Seminar notes: a nanobody on a putative quinol monooxygenase

Our target is a putative quinol monooxygenase from Betaproteobacteria, and the binder is a nanobody. Both chains are numbered sequentially.

Target sequence: MPVTRINKFEAKDGMAASLHEFLKSIVPLIEQSEGCHSCQILQNQDSRNEFVALEVWDSVSAHQASVKNIPPEKIGAVMPLLARPPGGSYYAA

Starting nanobody: QVQLVESGGGLVQAGGSLRLSCAASGFTVGLNLMAWYRQAPGKEREWVAAIMPGTDKTKYADSVKGRFTISRDNAKNTVYLQMNSLKPEDTAVYYCYVQPISEYWGQGTQVTVSA

The predicted pose of the binder on its target:
């Protein structure tokens, strides 16, 4: 059974556009990862600093293994934009 | 069950050092992105340092570069933050963090740096 990962990101004030562009830039990296079915970046219409990555994976393990594919430079670039640590949960249909 | 337990905080004079520990259970620290965050009174939580899975590459916030070192002991499943040349502005609750499993676990550990 595929699993859905919903990962939340919140930008610092004034950083929403930068965070949005960053998140869109990593979508191809996520989609190319083994076991990824889809990845969609959504912005909260009522809270413009808040974004989610809505991802569908073969399994929890497939999503967890994908972290190794993220270049360290992207981690260094995104962390200063965030108001709080990113995080999320796994959901079953 | 995923759990992170921070320790090693305390009161220290400016210029001093502390080493924070983050003991992890329920997952392997070497296979995940591990990071430290801190929150000072009245301020937003800010990222401090990260260590990458597999490669041991590290990244730091500009405010702590050259003073703080993040490291990992895979045998103990533990991540450390060595904090040197501490300043009063480093006073905060420090939180350990893991991706992708969860944001962070535990209550954090208080670091207080007196002038």
């Amino acid at each position: 059974m595929p699993v859905t990962r919903i990962n939340k990101f919140e930008a610092k004030d004034g950083m929403a556009a930068s965070l949005h562009e960053f998140l869109k830039s990593i979508v191809p990296l996520i989609e190319q990862s083994e076991g990824c079915h889809s990845c969609q970046i959504l912005q909260n219409q009522d809270s413009r600093n808040e974004f989610v990555a809505l991802e569908v994976w073969d399994s929890v393990s497939a999503h967890q293994a994908s972290v190794k594919n993220i270049p360290p430079e992207k981690i260094g670039a995104v962390m200063p934009l965030l108001a709080r640590p990113p995080g999320g949960s796994y959901y079953a249909a | 069950q995923v759990q992170l337990v921070e320790s090693g905080g305390g009161l220290v004079q400016a210029g001093g050092s502390l080493r924070l520990s983050c003991a992890a259970s329920g997952f392997t620290v070497g296979l995940n992105l591990m990071a430290w965050y801190r929150q000072a009174p009245g301020k937003e939580r800010e990222w401090v340092a990260a260590i990458m899975p597999g490669t041991d590459k590290t990244k730091y916030a500009d405010s702590v570069k050259g003073r703080f070192t993040i490291s990992r002991d895979n045998a103990k499943n533990t991540v450390y933050l060595q904090m040197n040349s501490l300043k009063p502005e480093d006073t905060a609750v420090y939180y350990c963090y893991v991706q992708p499993i969860s944001e962070y676990w535990g209550q954090g550990t208080q670091v207080t740096v007196s002038a």

Every structure and every binding outcome here is computed, not measured, and would need an experiment to confirm it.

1. The first mutant carries L31D + M52W + Q99Y, one swap in each of the three CDRs. The prediction is that it binds the target better, so all three swaps are carried forward. In CDR3, the Q99 side chain hydrogen-bonds to the backbone of the target's P86. Y99 instead hydrogen-bonds to the target's N7 and packs against N7, V67 and P86. In CDR2, W52 covers the same target residues as M52, P72 and I75. In CDR1, L31 has no steady contact and D31 only grazes the target's K68. The binder's framework E44 also gains a salt bridge to the target's R84. The larger aromatic side chain at 99 may well help, but three swaps share the credit.

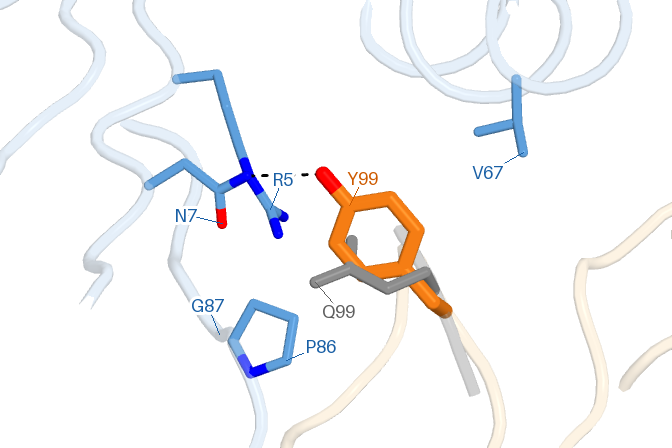
Close-up of Q99Y with the target's R5, N7, V67, P86 and G87; the old side chain is gray, the new one orange and the target's residues blue. These views use one predicted model apiece and draw its polar contacts as dashes; a bond that most other predictions lack is treated as absent in the text.

2. Next comes Y99Q + P100L, two neighbors in CDR3. Predicted affinity for the target, relative to the running best, falls a long way, and the running best stays put. Before the swaps, Y99 reaches the target's N7, V67 and P86. P100 packs against the target's H63, Q64 and V67, while its backbone hydrogen-bonds to R5. The mutant's model is too uncertain to say where Q99 and L100 end up. Losing the aromatic ring at 99 probably costs packing, but the two swaps can't be separated.

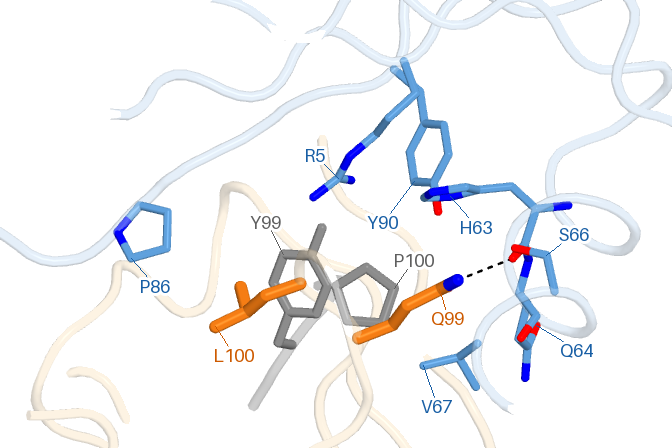
Close-up of Y99Q and P100L with the target's R5, H63, Q64, S66, V67, P86 and Y90.

3. The next mutant is Y97D + P100G, again in CDR3. The predicted binding call is a large loss, so neither swap is kept. Y97 packs on the target's P85 and P86, and its side chain hydrogen-bonds to the backbone of P86. P100 holds the contacts we have just seen. Once more, the new side chains can't be placed reliably. A charged aspartate is likely a poor match for two prolines, though P100G may be just as much to blame.

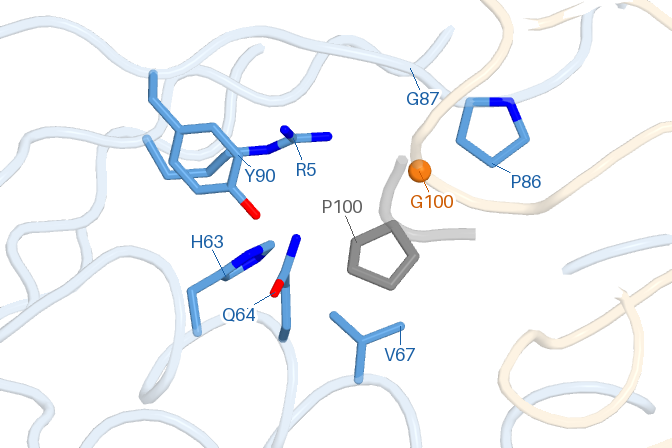
Close-up of P100G with the target's R5, H63, Q64, V67, P86, G87 and Y90.

4. Now N32F + Y97F, in CDR1 and CDR3. This form of the binder is predicted to grip the target more tightly, and both swaps join the running best. N32 has no steady contact, whereas F32 packs on the target's Q64. F97 gives up the hydrogen bond to P86 and keeps its packing on P85. Elsewhere, P53 comes off the target's V67, and Y99 keeps its hydrogen bond to N7 but no longer packs there. The new contact from F32 may outweigh those losses, though nothing here isolates it.

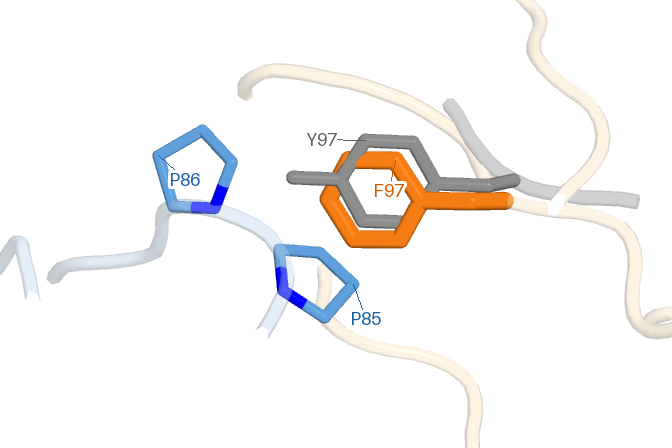
Close-up of Y97F with the target's P85 and P86.

5. This mutant combines P53T in CDR2 with Y99F + P100A in CDR3. It is predicted to bind the target much worse, and the running best is unchanged. P53 packs on the target's K68, while T53 finds no steady partner. F99 keeps P86 but loses V67 and the hydrogen bond to N7. A100 drops every contact P100 had and just grazes the target's Y90. F32 also comes off Q64. Phenylalanine has no hydroxyl, which would account for the missing bond to N7; how much each swap costs stays open.

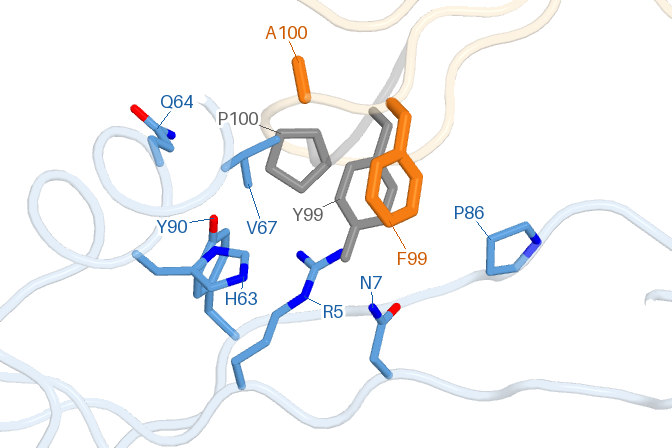
Close-up of Y99F and P100A with the target's R5, N7, H63, Q64, V67, P86 and Y90.

6. Here we have L33H in CDR1 with P100G + I101V in CDR3. Predicted affinity falls sharply against the running best, which stands. L33 makes only light contact with the target's V67, and I101 packs on Q64. P100 is the busiest of the three, with R5, H63, Q64 and V67. None of the replacements can be positioned with confidence. Glycine has no side chain to cover what proline covers, which is a likely part of the loss.

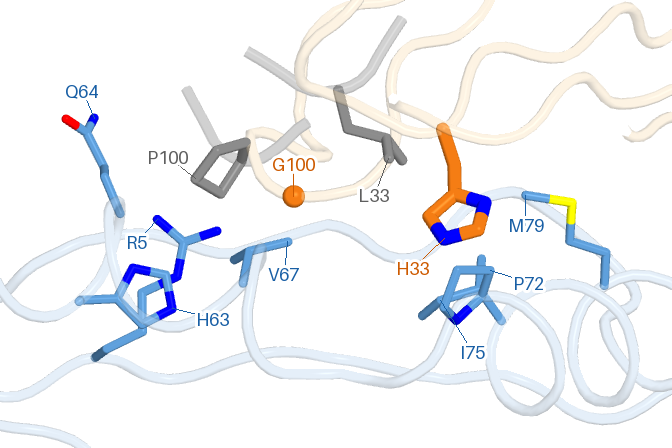
Close-up of L33H and P100G with the target's R5, H63, Q64, V67, P72, I75 and M79.

7. The swaps are K59I in CDR2 and P100M in CDR3. The binding call is a predicted loss, of ordinary size this time, and the running best holds. K59 packs on the target's P72 and G76; I59 takes P72 and I75. M100 still packs on H63 and V67, but its backbone now bonds to Q64 and Y90 rather than R5. Y99 picks up M79 while losing V67 and its bond to N7. Methionine is nonpolar and sizable, so those two qualities alone don't seem to replace proline at 100.

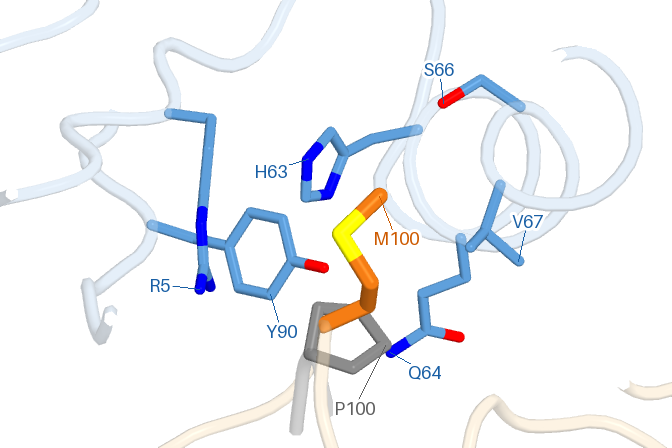
Close-up of P100M with the target's R5, H63, Q64, S66, V67 and Y90.

8. This one is K59P + I101T. The mutant is predicted to grip the target less tightly, and neither swap is adopted. P59 keeps the target's G76 and loses P72. T101 only skims Q64, where I101 packs properly. Both new side chains are smaller than the ones they replace, which may explain the thinner contact. Which swap matters more isn't clear.

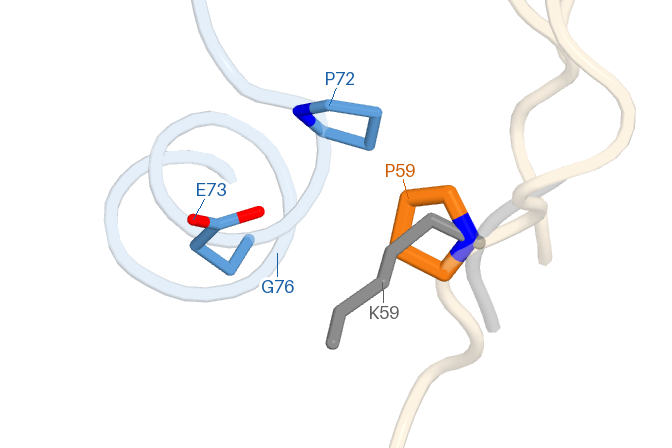
Close-up of K59P with the target's P72, E73 and G76.

9. Next, P100H + I101T, side by side in CDR3. The mutant is predicted to bind the target worse, so the running best remains. H100 retains only a light touch on the target's V67, while T101 still packs on Q64. The whole binder also shifts. L33 and A35 now reach the target's M79, and E44 packs on R84. In exchange, F32 leaves Q64, and W52 loses I75 and its side chain's hydrogen bond to the backbone of I70. With so much moving at once, the contacts don't point to a single cause.

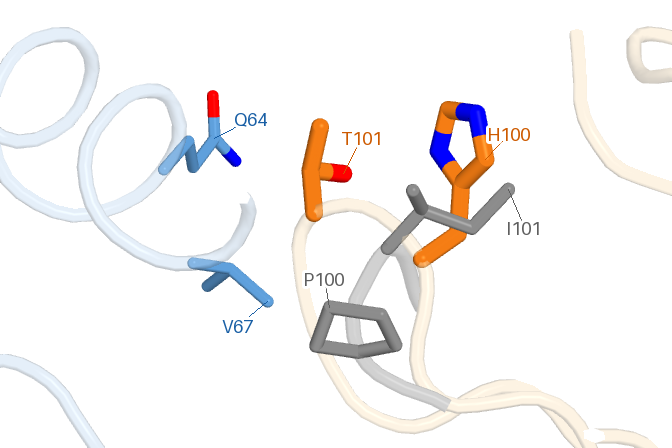
Close-up of P100H and I101T with the target's Q64 and V67, the old binder laid onto the new pose.

10. The pair here is P53G + P100A. Predicted affinity drops far below the running best, and both swaps are left behind. P53 packs on the target's K68, and P100 on H63, Q64 and V67, with its backbone bonded to R5. The mutant's own contacts are too uncertain to read. Both swaps trim away side chain, so lost packing is a reasonable guess.

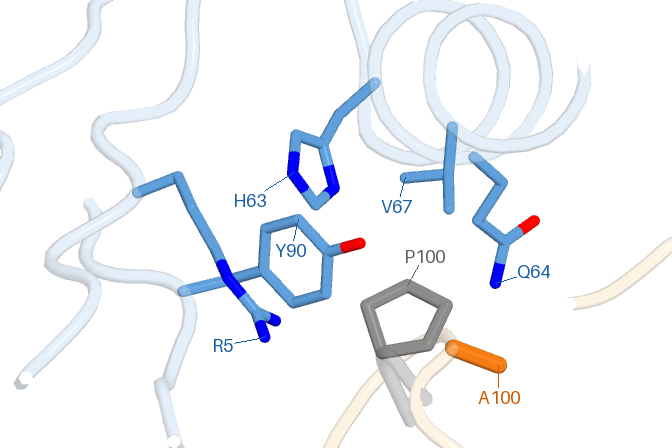
Close-up of P100A with the target's R5, H63, Q64, V67 and Y90.

11. Now L33D + P53S + Y99F, one swap per CDR. The binding call is a large predicted loss, and the running best carries on. L33 lightly touches the target's V67, P53 packs on K68, and Y99 bonds to N7 while packing on V67 and P86. No dependable placement emerges for the three replacements. Putting a negative charge in place of leucine, near a valine, is a plausible contributor, but not one we can isolate.

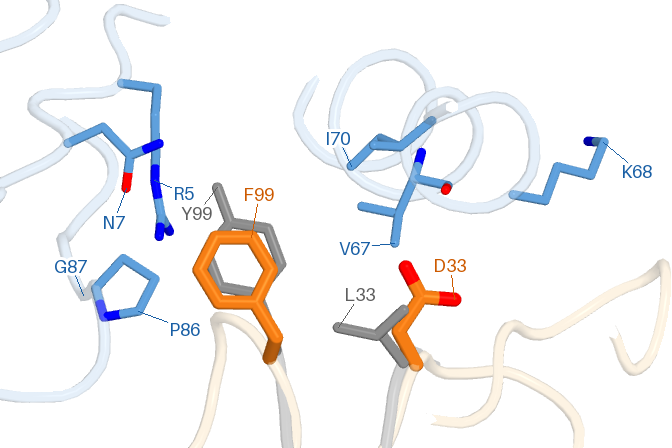
Close-up of L33D and Y99F with the target's R5, N7, V67, K68, I70, P86 and G87, the mutant laid onto the earlier design's pose.

12. This mutant is L33P + F97Y + P100Q. It is predicted to grip the target far less tightly, and nothing is carried over. Yet the new side chains look busy. P33 packs on the target's V67. Y97 keeps P85 and regains the hydrogen bond to P86's backbone. Q100 packs on H63, Q64 and V67 and bonds to S66 and to the backbone of H63, though the backbone link to R5 is gone. Y99 also adds M79. Against that, W52 loses its bond to I70, P53 loses K68 and K59 loses G76. These contacts don't explain so large a drop.

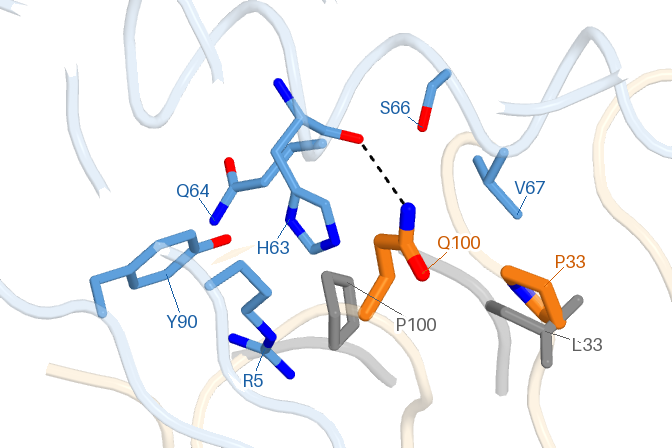
Close-up of L33P and P100Q with the target's R5, H63, Q64, S66, V67 and Y90.

13. Next is W52M in CDR2 with S102G in CDR3. The mutant is predicted to bind the target far better, and both swaps enter the running best. W52 packs on the target's P71, P72 and I75 and bonds to the backbone of I70. M52 keeps only P72 and I75. Position 102 has no steady contact either way, and P53 regains V67. A slimmer side chain may sit more comfortably at 52, but the contacts alone don't account for the size of the gain, and S102G may share in it.

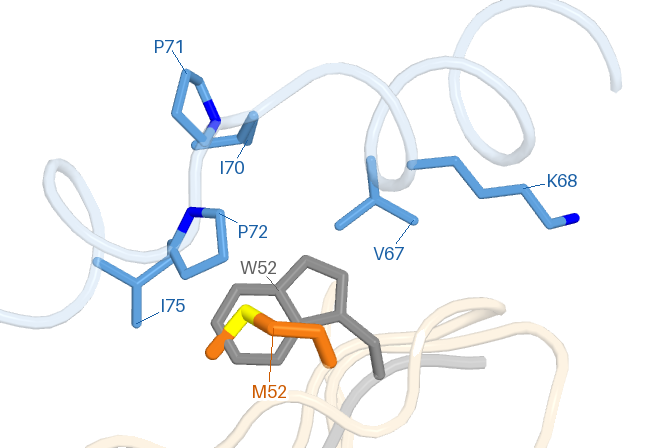
Close-up of W52M with the target's V67, K68, I70, P71, P72 and I75.

14. The swaps are F32Y + P100K + I101P. Relative to the new running best, predicted affinity falls steeply, and the best is unchanged. Y32 barely meets the target's Q64, K100 has no steady contact at all, and P101 trades Q64 for Y90. The binder shifts too, with F97 losing P86 and Y99 losing its bond to N7. A long, charged lysine is probably a poor stand-in for compact, nonpolar proline, though three swaps are in play.

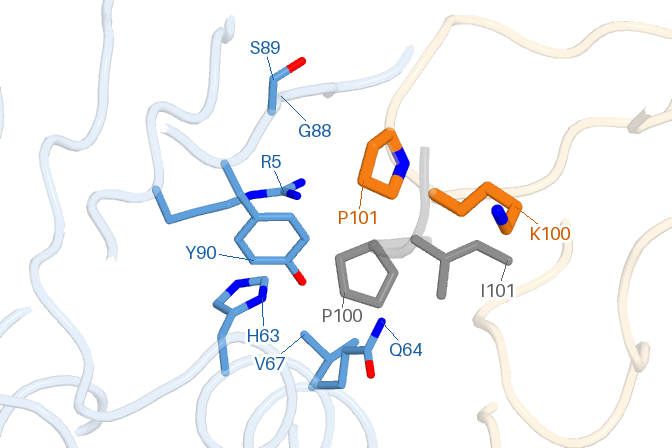
Close-up of P100K and I101P with the target's R5, H63, Q64, V67, G88, S89 and Y90.

15. Here come F32Y + F97Y + Y99Q. The binding call is a large predicted loss, and the running best stays. Y32 still packs on the target's Q64. Y97 still packs on P85 and trades its packing on P86 for a hydrogen bond to that residue's backbone. Q99 is where contact disappears: it loses N7 and V67 and scarcely reaches P86. The missing aromatic ring at 99 is the likeliest reason, though the other swaps may add to it.

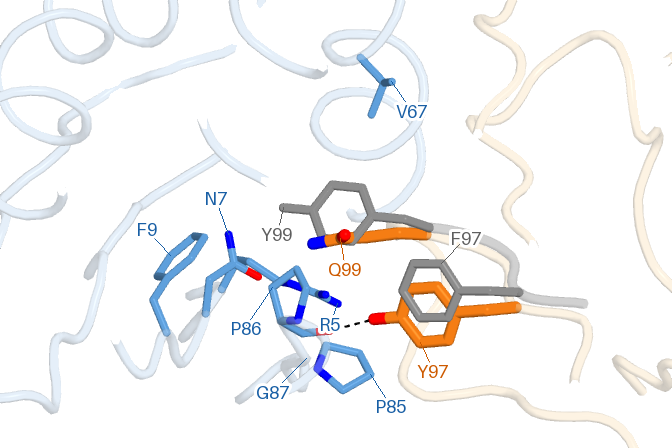
Close-up of F97Y and Y99Q with the target's R5, N7, F9, V67, P85, P86 and G87.

16. This mutant is L33M + K59H + Y99M. It is predicted to grip the target far less tightly, so the running best is kept. M33 holds the target's I75, as L33 does. H59 keeps P72 and G76 and adds a side-chain hydrogen bond to the backbone of P72. M99 packs on M79 and P86 but loses V67 and the bond to N7. E103 gains G87, while P53 gives up V67. Methionine offers neither a ring nor a hydroxyl at 99, which probably hurts.

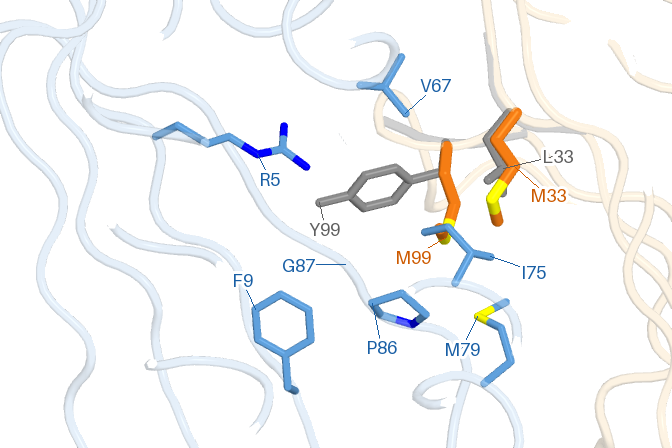
Close-up of L33M and Y99M with the target's R5, F9, V67, I75, M79, P86 and G87.

17. Then D31E in CDR1 with I101L in CDR3. The mutant is predicted to bind the target about as well as before, so the running best stays as it is. D31 lightly touches the target's V67 and K68, and E31 lightly touches K68 alone. L101 makes weaker contact with Q64 than I101 does. Both swaps are mild, one keeping the charge and the other the nonpolar character, which fits the level result.

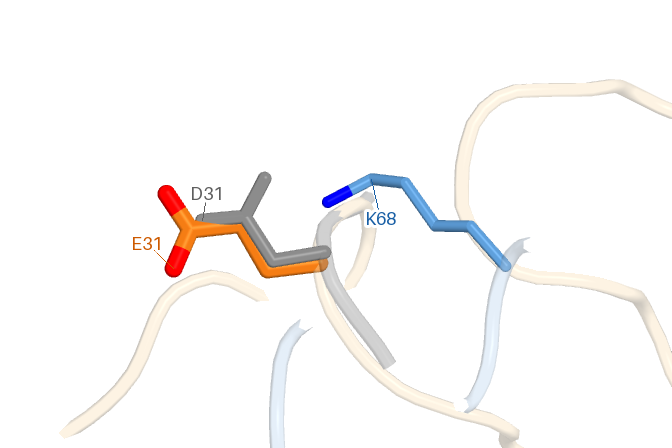
Close-up of D31E with the target's K68.

The best design overall is the W52M + S102G mutant, predicted to bind far better than the starting nanobody. It differs from the start by L31D, N32F, Y97F, Q99Y and S102G, with M52 back to its original residue.

Final nanobody: QVQLVESGGGLVQAGGSLRLSCAASGFTVGDFLMAWYRQAPGKEREWVAAIMPGTDKTKYADSVKGRFTISRDNAKNTVYLQMNSLKPEDTAVYYCFVYPIGEYWGQGTQVTVSA

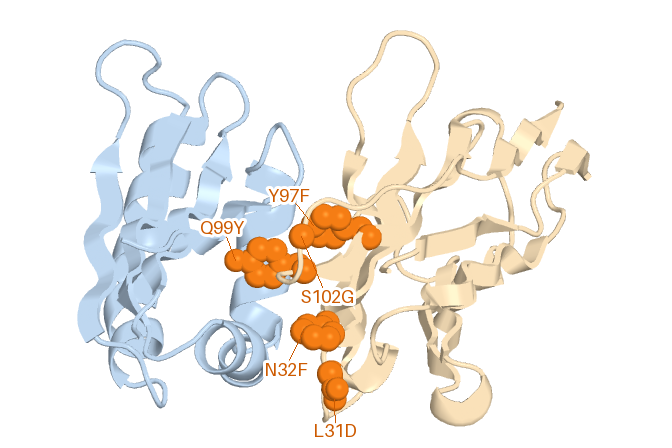
The whole final complex, with the target pale blue, the binder pale orange and the side chains that differ from the start shown as orange spheres.

So what does this target want from a binder? The predictions favor a CDR3 built around Y99 and P100. Position 99 wants an aromatic ring with a hydroxyl, to pack on the target's V67 and P86 and bond to N7; Q, F and M all sit in losing mutants. Position 100 wants proline, against H63, Q64 and V67 and beside R5. Large, small, polar and charged replacements all lose, although always alongside another swap.

Around that core, the predictions favor phenylalanine at 97, by the target's P85 and P86, and at 32, by Q64. Both arrive together in a gain, and tyrosine at either appears only in losing combinations. Position 101 seems to want a nonpolar side chain of full size: leucine is tolerated, while valine, threonine and proline all fall within losses. In CDR2, M52 looks preferable to tryptophan against P72 and I75, P53 is best left beside K68, and K59 beside P72 and G76. L33 is also best kept.

What to avoid, on these predictions, is trimming P100, putting a charge at 33, 97 or 100, or judging a mutant by its number of contacts. Most swaps were tested in company, so the pattern at each position is firmer than the blame given to any one swap.